The target is an AlpA family phage regulatory protein from Burkholderiaceae. The site is a surface made of helices and neighbouring loops, and the binder designed against it is a nanobody.

Target sequence: MEHQTNAVALHRLPYVCQLTGLRKSTIYSMMRNGEFPRPVQIGRRAVAWRQGDLDAWICTRRPAALPAANALGRRLARNGAVSTENQ

Starting nanobody: QVQLVQSGGGLVQAGGSLRLSCAASVRLSSINVMGWYRQAPGKQRELVADITSSGSTYYADSGKGRFTISRDNAKNTVYLQMNRLKPEDTAVYYCHAGKWSAYFPPAWGQGTQVTVSS

Predicted structure:
């Protein structure tokens, strides 16, 4: 069982979407709002995310606020654009 | 290299209020999350509250409903307003700032004692 990942490994957007469960549009919206790590440039028109930066972001996720019971199924998402990432 | 300077704290009677302040050496917009942990004698350090750069807040159950975290970007300062204090809130409170980067370990303030007498 692996407890440590390579903190400097670089990942392109498809992996980041799979890792986080977020869609591309949500990741970019969150970056604009300062709520997701920014990528590094790896080529003239190519970017990737460091595993260590993704891990740092993951470690600061907190339990979602619980809405009224009938609103729970509409996503825990009244806290921003994240509510639409799973369409 | 974010430096955090705490102020506030001290001795207060149960039911009283205190406001903790934490000033950062950099603009708050360059910090992804700030907040407070506390450590009582013989206990592990625990998260009390934090706030993200977008303003989203989290409160641990121990202070929920009594504590309010806020930020003032113009002063590079985050505040923890603590109301209806209980003796169980007695601890050293540490300001914390983090970035989502493997290259920047979390920064910690120097700690401030909060003592709530019954």
């Amino acid at each position: 069982m692996e407890h440590q990942t390579n903190a400097v490994a670089l990942h392109r957007l498809p992996y980041v979407c799979q890792l986080t469960g977020l869609r591309k549009s949500t990741i970019y919206s969150m970056m604009r709002n300062g709520e997701f790590p920014r990528p590094v440039q790896i080529g003239r028109r190519a970017v990737a995310w460091r595993q260590g930066d993704l891990d740092a972001w993951i470690c600061t996720r907190r339990p979602a606020a619980l809405p009224a019971a009938n609103a729970l199924g509409r996503r825990l998402a009244r806290n921003g654009a994240v509510s639409t990432e799973n369409q | 290299q974010v430096q955090l300077v705490q102020s506030g704290g001290g001795l207060v009677q149960a039911g009283g209020s205190l406001r903790l302040s934490c000033a950062a050496s950099v603009r708050l917009s360059s910090i992804n999350v700030m907040g407070w942990y506390r450590q009582a004698p013989g206990k592990q350090r625990e998260l009390v509250a934090d706030i993200t750069s977008s303003g989203s807040t989290y409160y641990a159950d121990s202070g929920k409903g009594r504590f309010t975290i806020s930020r003032d970007n113009a002063k590079n300062t985050v505040y923890l307003q603590m109301n209806r204090l209980k003796p169980e809130d007695t601890a050293v409170y540490y300001c914390h700032a983090g970035k989502w980067s493997a290259y920047f370990p979390p920064a910690w303030g120097q700690g401030t004692q909060v003592t709530v007498s019954s």

All structures and binding outcomes here are computed, and none has been measured. Residues are numbered sequentially along each chain, without an antibody numbering scheme. Every swap is made in the binder, and each trial is compared with the baseline, the top-ranked design at that point.

Trial 1: what does A102N do in CDR3?

Prediction: It ranks worse, and the starting design remains the baseline. Binder A102 rests against target G52 and hydrogen-bonds through its backbone to target D53. The variant cannot be placed reliably, so a poor fit for polar asparagine here is only an inference.

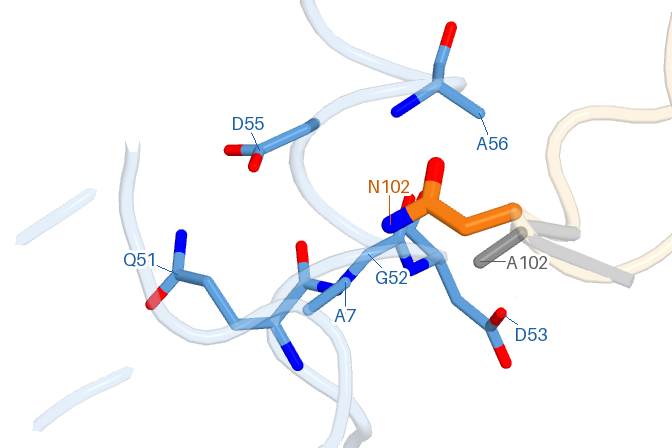
A102N laid onto the earlier pose, with the old side chain gray, the new one orange, and target residues including G52 and D53 blue. In every panel, a dashed line is a polar contact in that particular model; the discussion ignores those that don't recur across predictions.

Trial 2: how does T52D/S56Q fare in CDR2?

Prediction: The pair is expected to hurt and is dropped. Binder T52 grazes target E35, while binder S56 has no lasting contact. Aspartate might repel that glutamate, but the new pose is uncertain and either swap could be responsible.

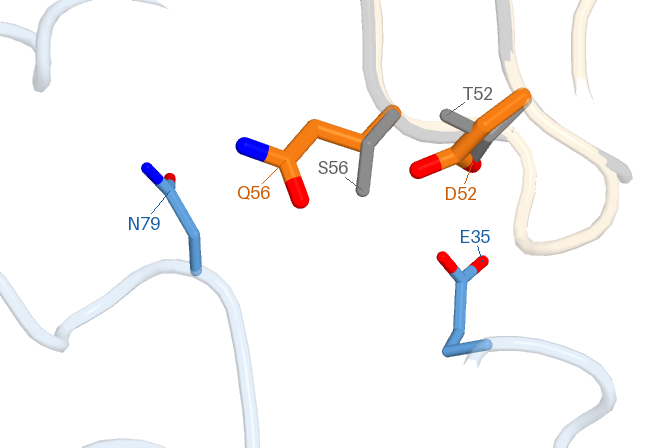
T52D/S56Q laid onto the earlier pose, with target E35 and N79.

Trial 3: what if Y58W/A102W puts tryptophan into both CDR2 and CDR3?

Prediction: The modelled interaction gets stronger, and both swaps enter the baseline. The pose shifts. Binder W58 keeps the tyrosine's packing against target R62 and P63 and adds a hydrogen bond to the P63 backbone. Binder W102 retains alanine's contacts with target G52 and D53 while reaching target A7, V8 and R50. The larger rings plausibly cover more surface, though their contributions cannot be separated.

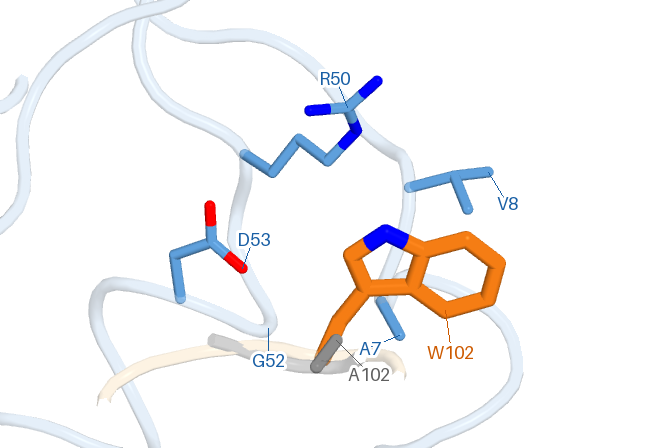
A102W with target A7, V8, R50, G52 and D53.

Trial 4: what follows from W58Y/W102P at the same positions?

Prediction: Affinity is predicted to be lower, so both tryptophans stay. No dependable pose emerges. Tyrosine previously lacked the bond to target P63, and proline has neither a broad ring to reach target A7 and V8 nor a backbone NH to offer target D53. Either loss could matter.

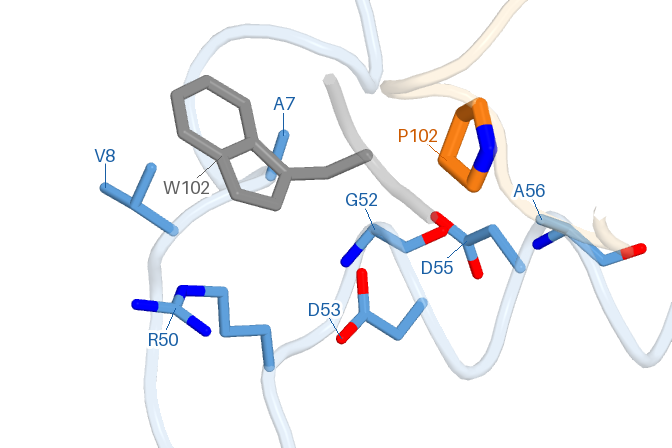
W102P laid onto the earlier pose, with target residues including A7, V8, R50 and D53.

Trial 5: how does CDR3 take W100Y/Y103N?

Prediction: The modelled interaction gets weaker, and the baseline stands. Binder W100 lies against target G34 through P37, A56 and W57, and hydrogen-bonds to target T60. Tyrosine loses target G34 and A56 and bonds to target R61 instead. Binder position 103 has no stable contact before or after. The smaller ring may fill this patch less well, despite new CDR2 contacts with target N33 and R62.

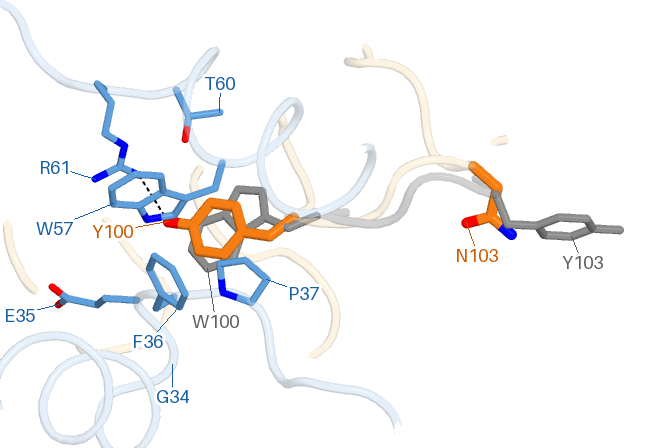
W100Y/Y103N with target G34 through P37, W57, T60 and R61.

Trial 6: what comes of T52D/Y59F in CDR2?

Prediction: It ranks far worse and is discarded. In this baseline, binder T52 hydrogen-bonds to target E35, while binder Y59 makes no persistent contact. The variant's pose is unresolved, but replacing a hydroxyl donor with a negative charge beside glutamate would fit both trials containing T52D.

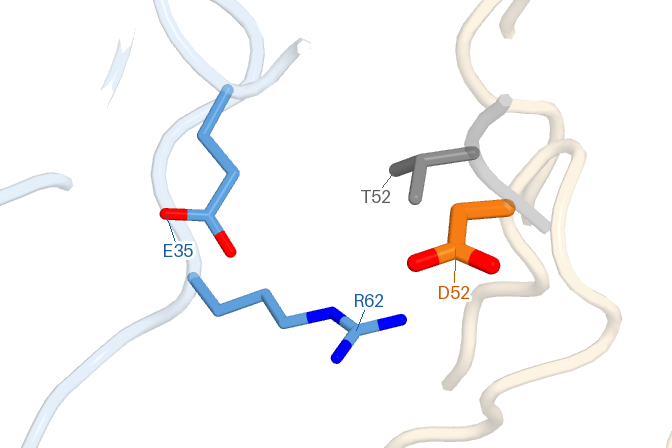
T52D with target E35 and R62.

Trial 7: where does W58F/Y59W leave CDR2?

Prediction: These swaps are expected to hurt, and neither is kept. The nanobody adopts a different pose, with binder F58 against target R38, P39 and V40 instead of R62 and P63. Binder position 59 remains unengaged. Phenylalanine lacks tryptophan's ring NH, so losing the bond to target P63 may contribute.

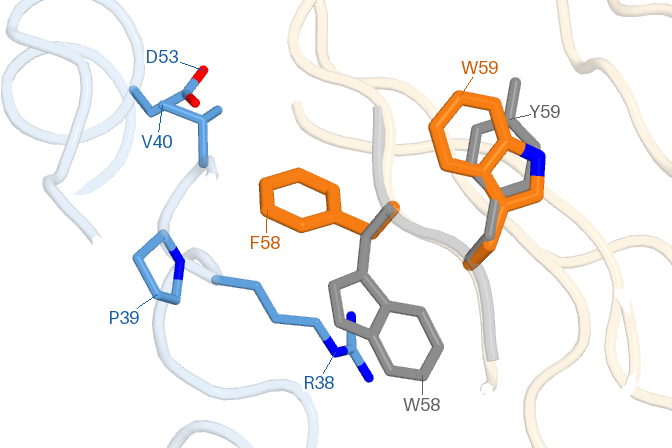
W58F/Y59W with the old binder laid onto the new pose, showing target R38, P39, V40 and D53.

Trial 8: what about V33L/S56D, spanning CDR1 and CDR2?

Prediction: The combination is predicted to be very damaging and is set aside. Binder V33 sits against target T60, and binder S56 brushes target E35. Leucine might crowd the former and aspartate repel the latter, but there is no trustworthy pose to check either idea.

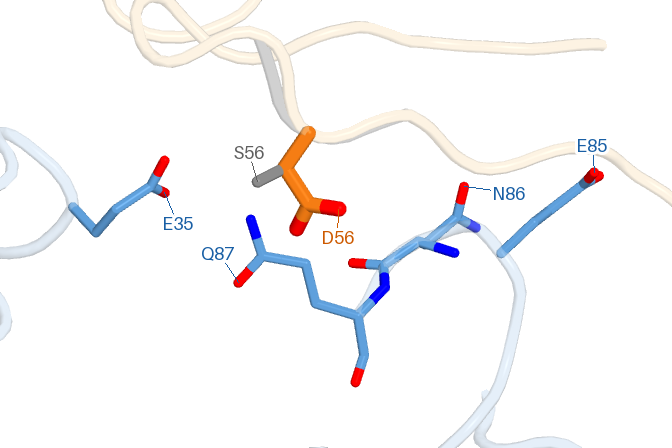
S56D laid onto the earlier pose, with target E35, E85, N86 and Q87.

Trial 9: what happens when D50G/S101G removes side chains from CDR2 and CDR3?

Prediction: The modelled interaction gets much weaker, leaving the baseline unchanged. Binder D50 forms a salt bridge with target R62, whereas binder S101 only skims target G52, D53 and A56. Losing the charge pair is a likely cause, though glycines may also loosen the loops, and the new pose is uncertain.

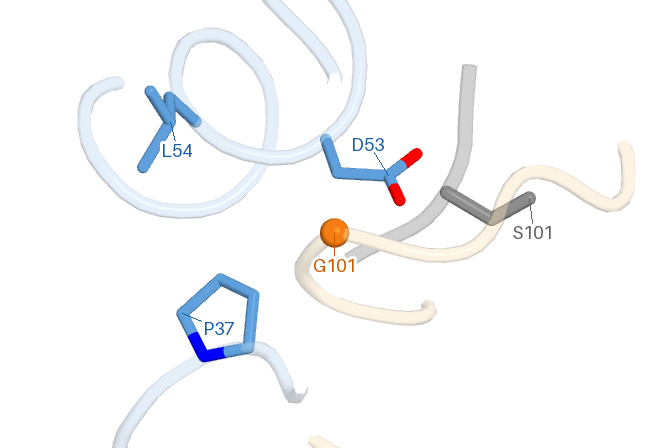
S101G laid onto the earlier pose, with target P37, D53 and L54.

Trial 10: what does K99F, trading a charge for a ring, do in CDR3?

Prediction: It ranks better, and F99 joins the baseline. Lysine and phenylalanine alike make only glancing contact with target A56, and binder W100 loses its packing against that residue. The contacts do not explain this gain.

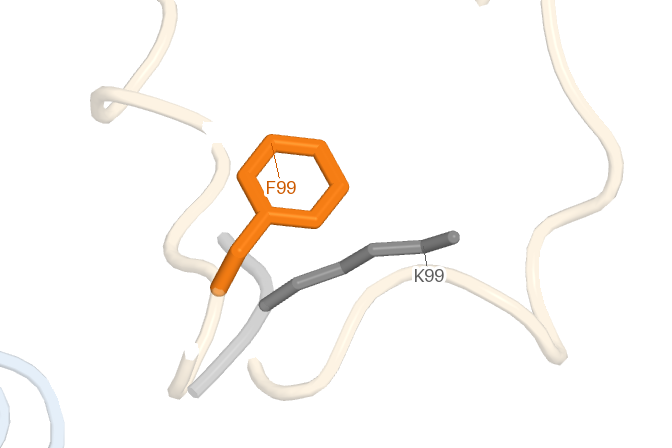
K99F, with no target residue near enough to be drawn.

Trial 11: how does S56N/S101T, across CDR2 and CDR3, compare?

Prediction: It ranks about the same and is not adopted. Binder position 56 trades hydrogen bonds with target R62 for bonding to target E35, which binder S54 now also presses against. Binder T101 stays peripheral, like the serine. The exchanged polar contacts may roughly balance.

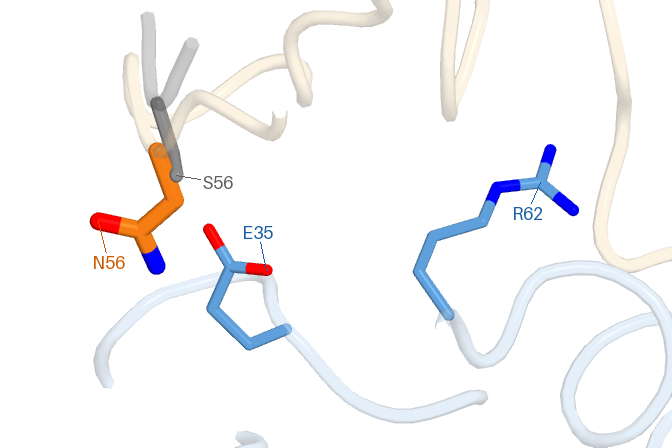
S56N with target E35 and R62.

Trial 12: what is the effect of S54T/S101R in those same loops?

Prediction: Computed affinity is lower, so both serines remain. Binder T54 preserves serine's hydrogen bond to target E35 and adds packing against target G34, while binder R101 only grazes target D53 and A56. These contacts offer no clear reason for the decline.

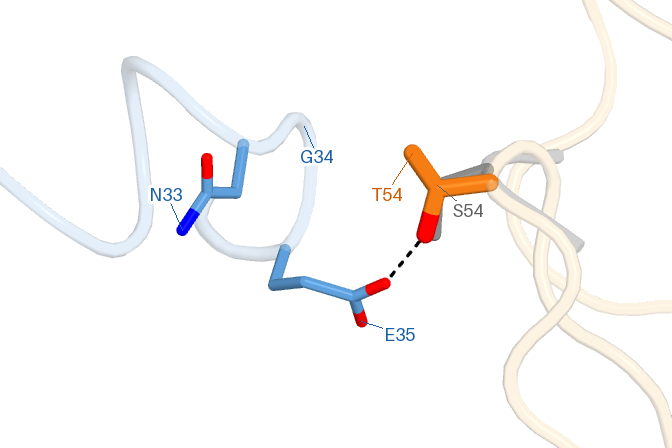
S54T with target N33, G34 and E35.

Trial 13: what does W102P do by itself?

Prediction: This swap is predicted to be severely damaging and is rejected. Binder W102 spans target A7, V8, R50 and G52, with its backbone bonded to target D53. The effect now belongs to this position alone. Lost packing, the missing NH and a constrained CDR3 are all possible causes, since the variant has no reliable placement.

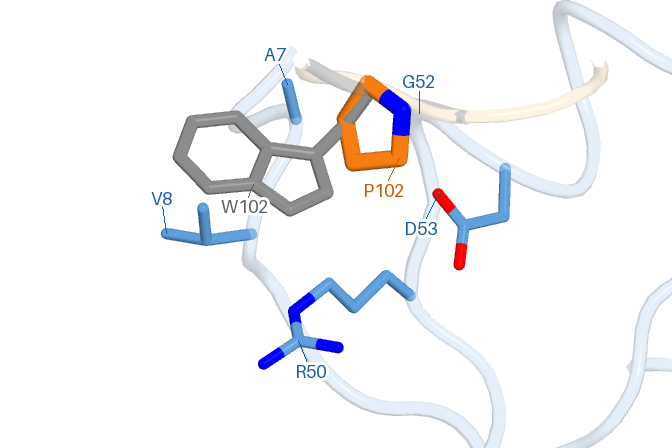
W102P laid onto the earlier pose, with target A7, V8, R50, G52 and D53.

Trial 14: how does the design respond to S54G/S101T?

Prediction: Modelled affinity is higher, and both swaps are carried forward. Binder position 54 gives up its bond to target E35 for a backbone-to-backbone hydrogen bond with target G34, and binder S53 also bonds to the G34 backbone. Binder T101 remains marginal. Glycine may let CDR2 settle closer to the target loop. The level result with S101T in trial 11 supports that reading without isolating S54G.

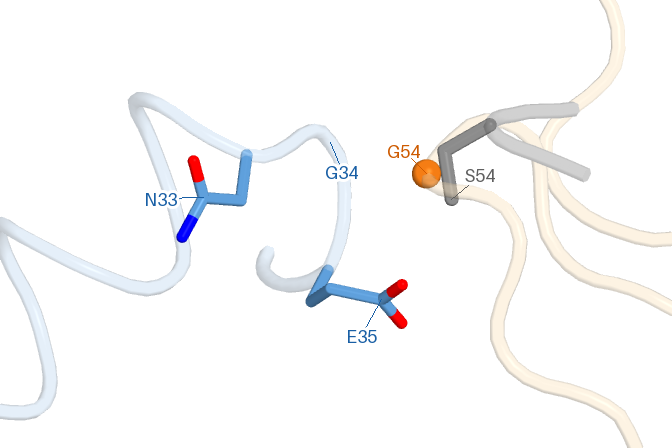
S54G with target N33, G34 and E35.

Trial 15: what happens with G54D in CDR2?

Prediction: It ranks far worse, and glycine stays. The backbone bond to target G34 disappears, and aspartate lies against target E35, bringing like charges together. Binder T52 loses its hold on that glutamate, and binder framework residue L47 leaves target R62, although binder D50 and S56 gain contacts there. Repulsion and added bulk probably both contribute.

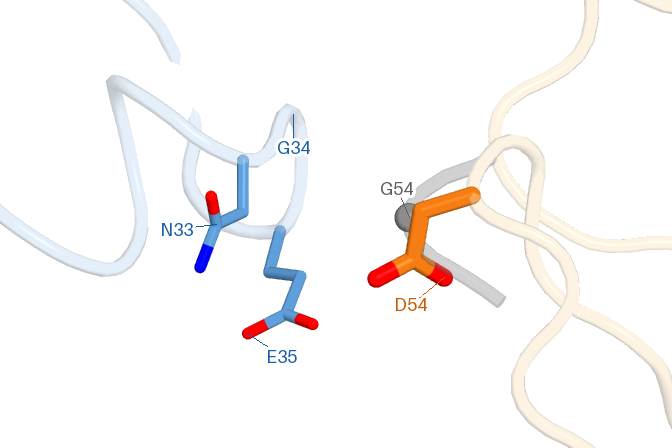
G54D with target N33, G34 and E35.

Trial 16: what does S56N/Y59H change in CDR2?

Prediction: The pair is predicted to be tolerated, ranking about level, and the baseline holds. Binder N56 still hydrogen-bonds to target E35, with packing in place of serine's backbone bond. Binder H59, like the tyrosine, finds no regular partner. Asparagine seems an adequate polar substitute here.

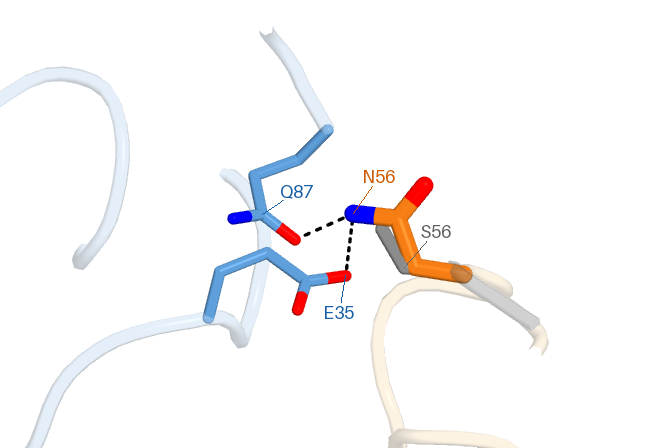
S56N with target E35 and Q87.

Trial 17: how does T52P/G54Y play out in that loop?

Prediction: Expected affinity is much lower, and neither swap survives. Binder P52 loses threonine's bond and packing with target E35 and merely brushes target R62. Binder Y54 leans on target G34 without glycine's backbone bond. Bonds from binder S53, S56 and W58 to target G34, E35 and P63, respectively, are also lost. New contacts with target R62 apparently cannot offset the disrupted network.

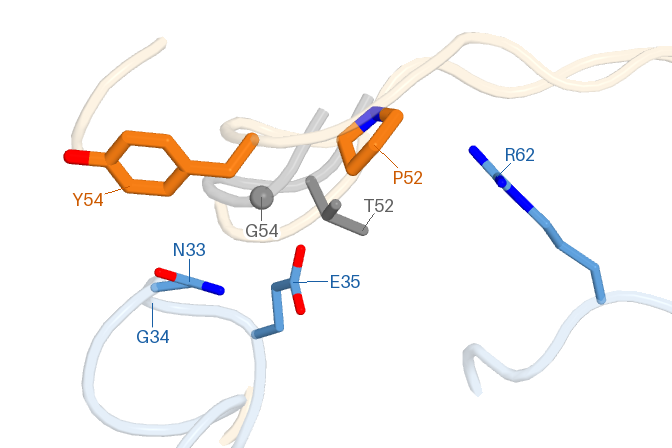
T52P/G54Y with target N33, G34, E35 and R62.

Trial 18: what does T57D bring to CDR2?

Prediction: The modelled interaction is essentially unchanged, and threonine is retained. Binder position 57 goes from grazing target N86 to grazing target R62. Binder D50 and S56 gain contacts with that arginine, while bonds from binder S56 to target E35 and binder W58 to target P63 are lost. Gains and losses may cancel.

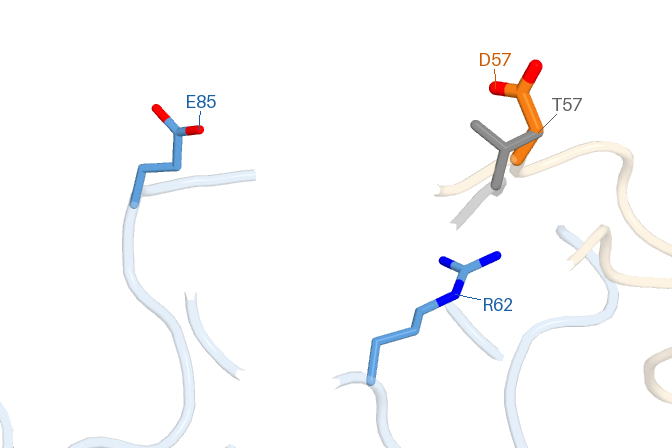
T57D with target R62 and E85.

Trial 19: what results from Y59H/P105E, in CDR2 and CDR3?

Prediction: Together they are predicted to be advantageous, and both enter the baseline. Neither position consistently touches the target before or after, so the contacts leave the gain unexplained. Y59H was part of a neutral pair earlier, but P105E is untested alone.

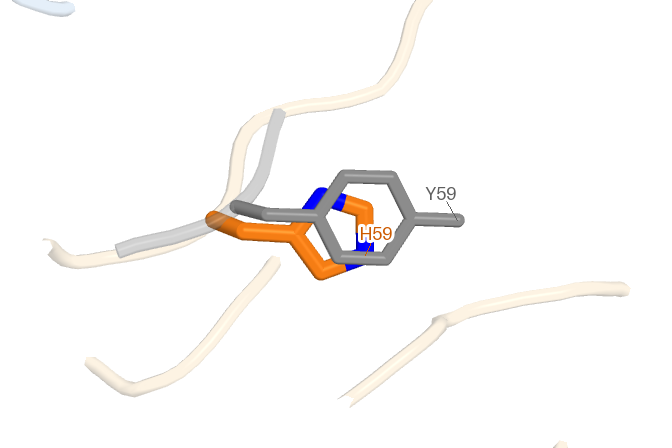
Y59H, with no target residue near enough to be drawn.

The best design overall carries S54G/Y58W/Y59H/K99F/S101T/A102W/P105E. It ranks far better than the start, and its interface is predicted with confidence.

Final sequence: QVQLVQSGGGLVQAGGSLRLSCAASVRLSSINVMGWYRQAPGKQRELVADITSGGSTWHADSGKGRFTISRDNAKNTVYLQMNRLKPEDTAVYYCHAGFWTWYFEPAWGQGTQVTVSS

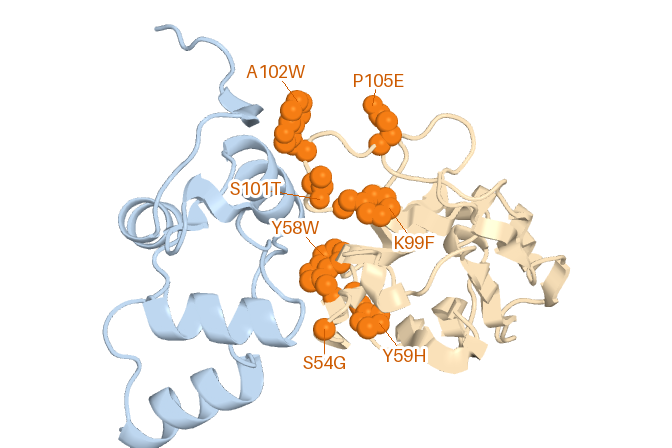
The final complex, with the target pale blue, the binder pale orange and side chains that differ from the start as orange spheres.

What, then, does this target want from a binder? The predictions favor large aromatic side chains at binder positions 58, 100 and 102. W58 covers target R62 and P63, W100 lies among target E35 to P37, A56 and W57, and W102 reaches target A7, V8, R50 and G52. Each combines packing with hydrogen bonding. Binder D50 supplies an acid for target R62, while hydrophobic binder L47 and V33 meet target R62 and T60, respectively.

Around target G34 and E35, the predictions favor a compact, uncharged CDR2: glycine at binder position 54 and small hydrogen-bonding side chains at 52, 53 and 56, with asparagine tolerated at 56. Binder F99 and the H59/E105 pair are favored for reasons the contacts do not reveal.

The predictions argue against acids near target E35, bulk at binder position 54, proline at 52 or 102, smaller rings at 58 or 100, and removal of the salt bridge. Among these warnings, G54D and W102P rest on single swaps, while the others are inferred from pairs.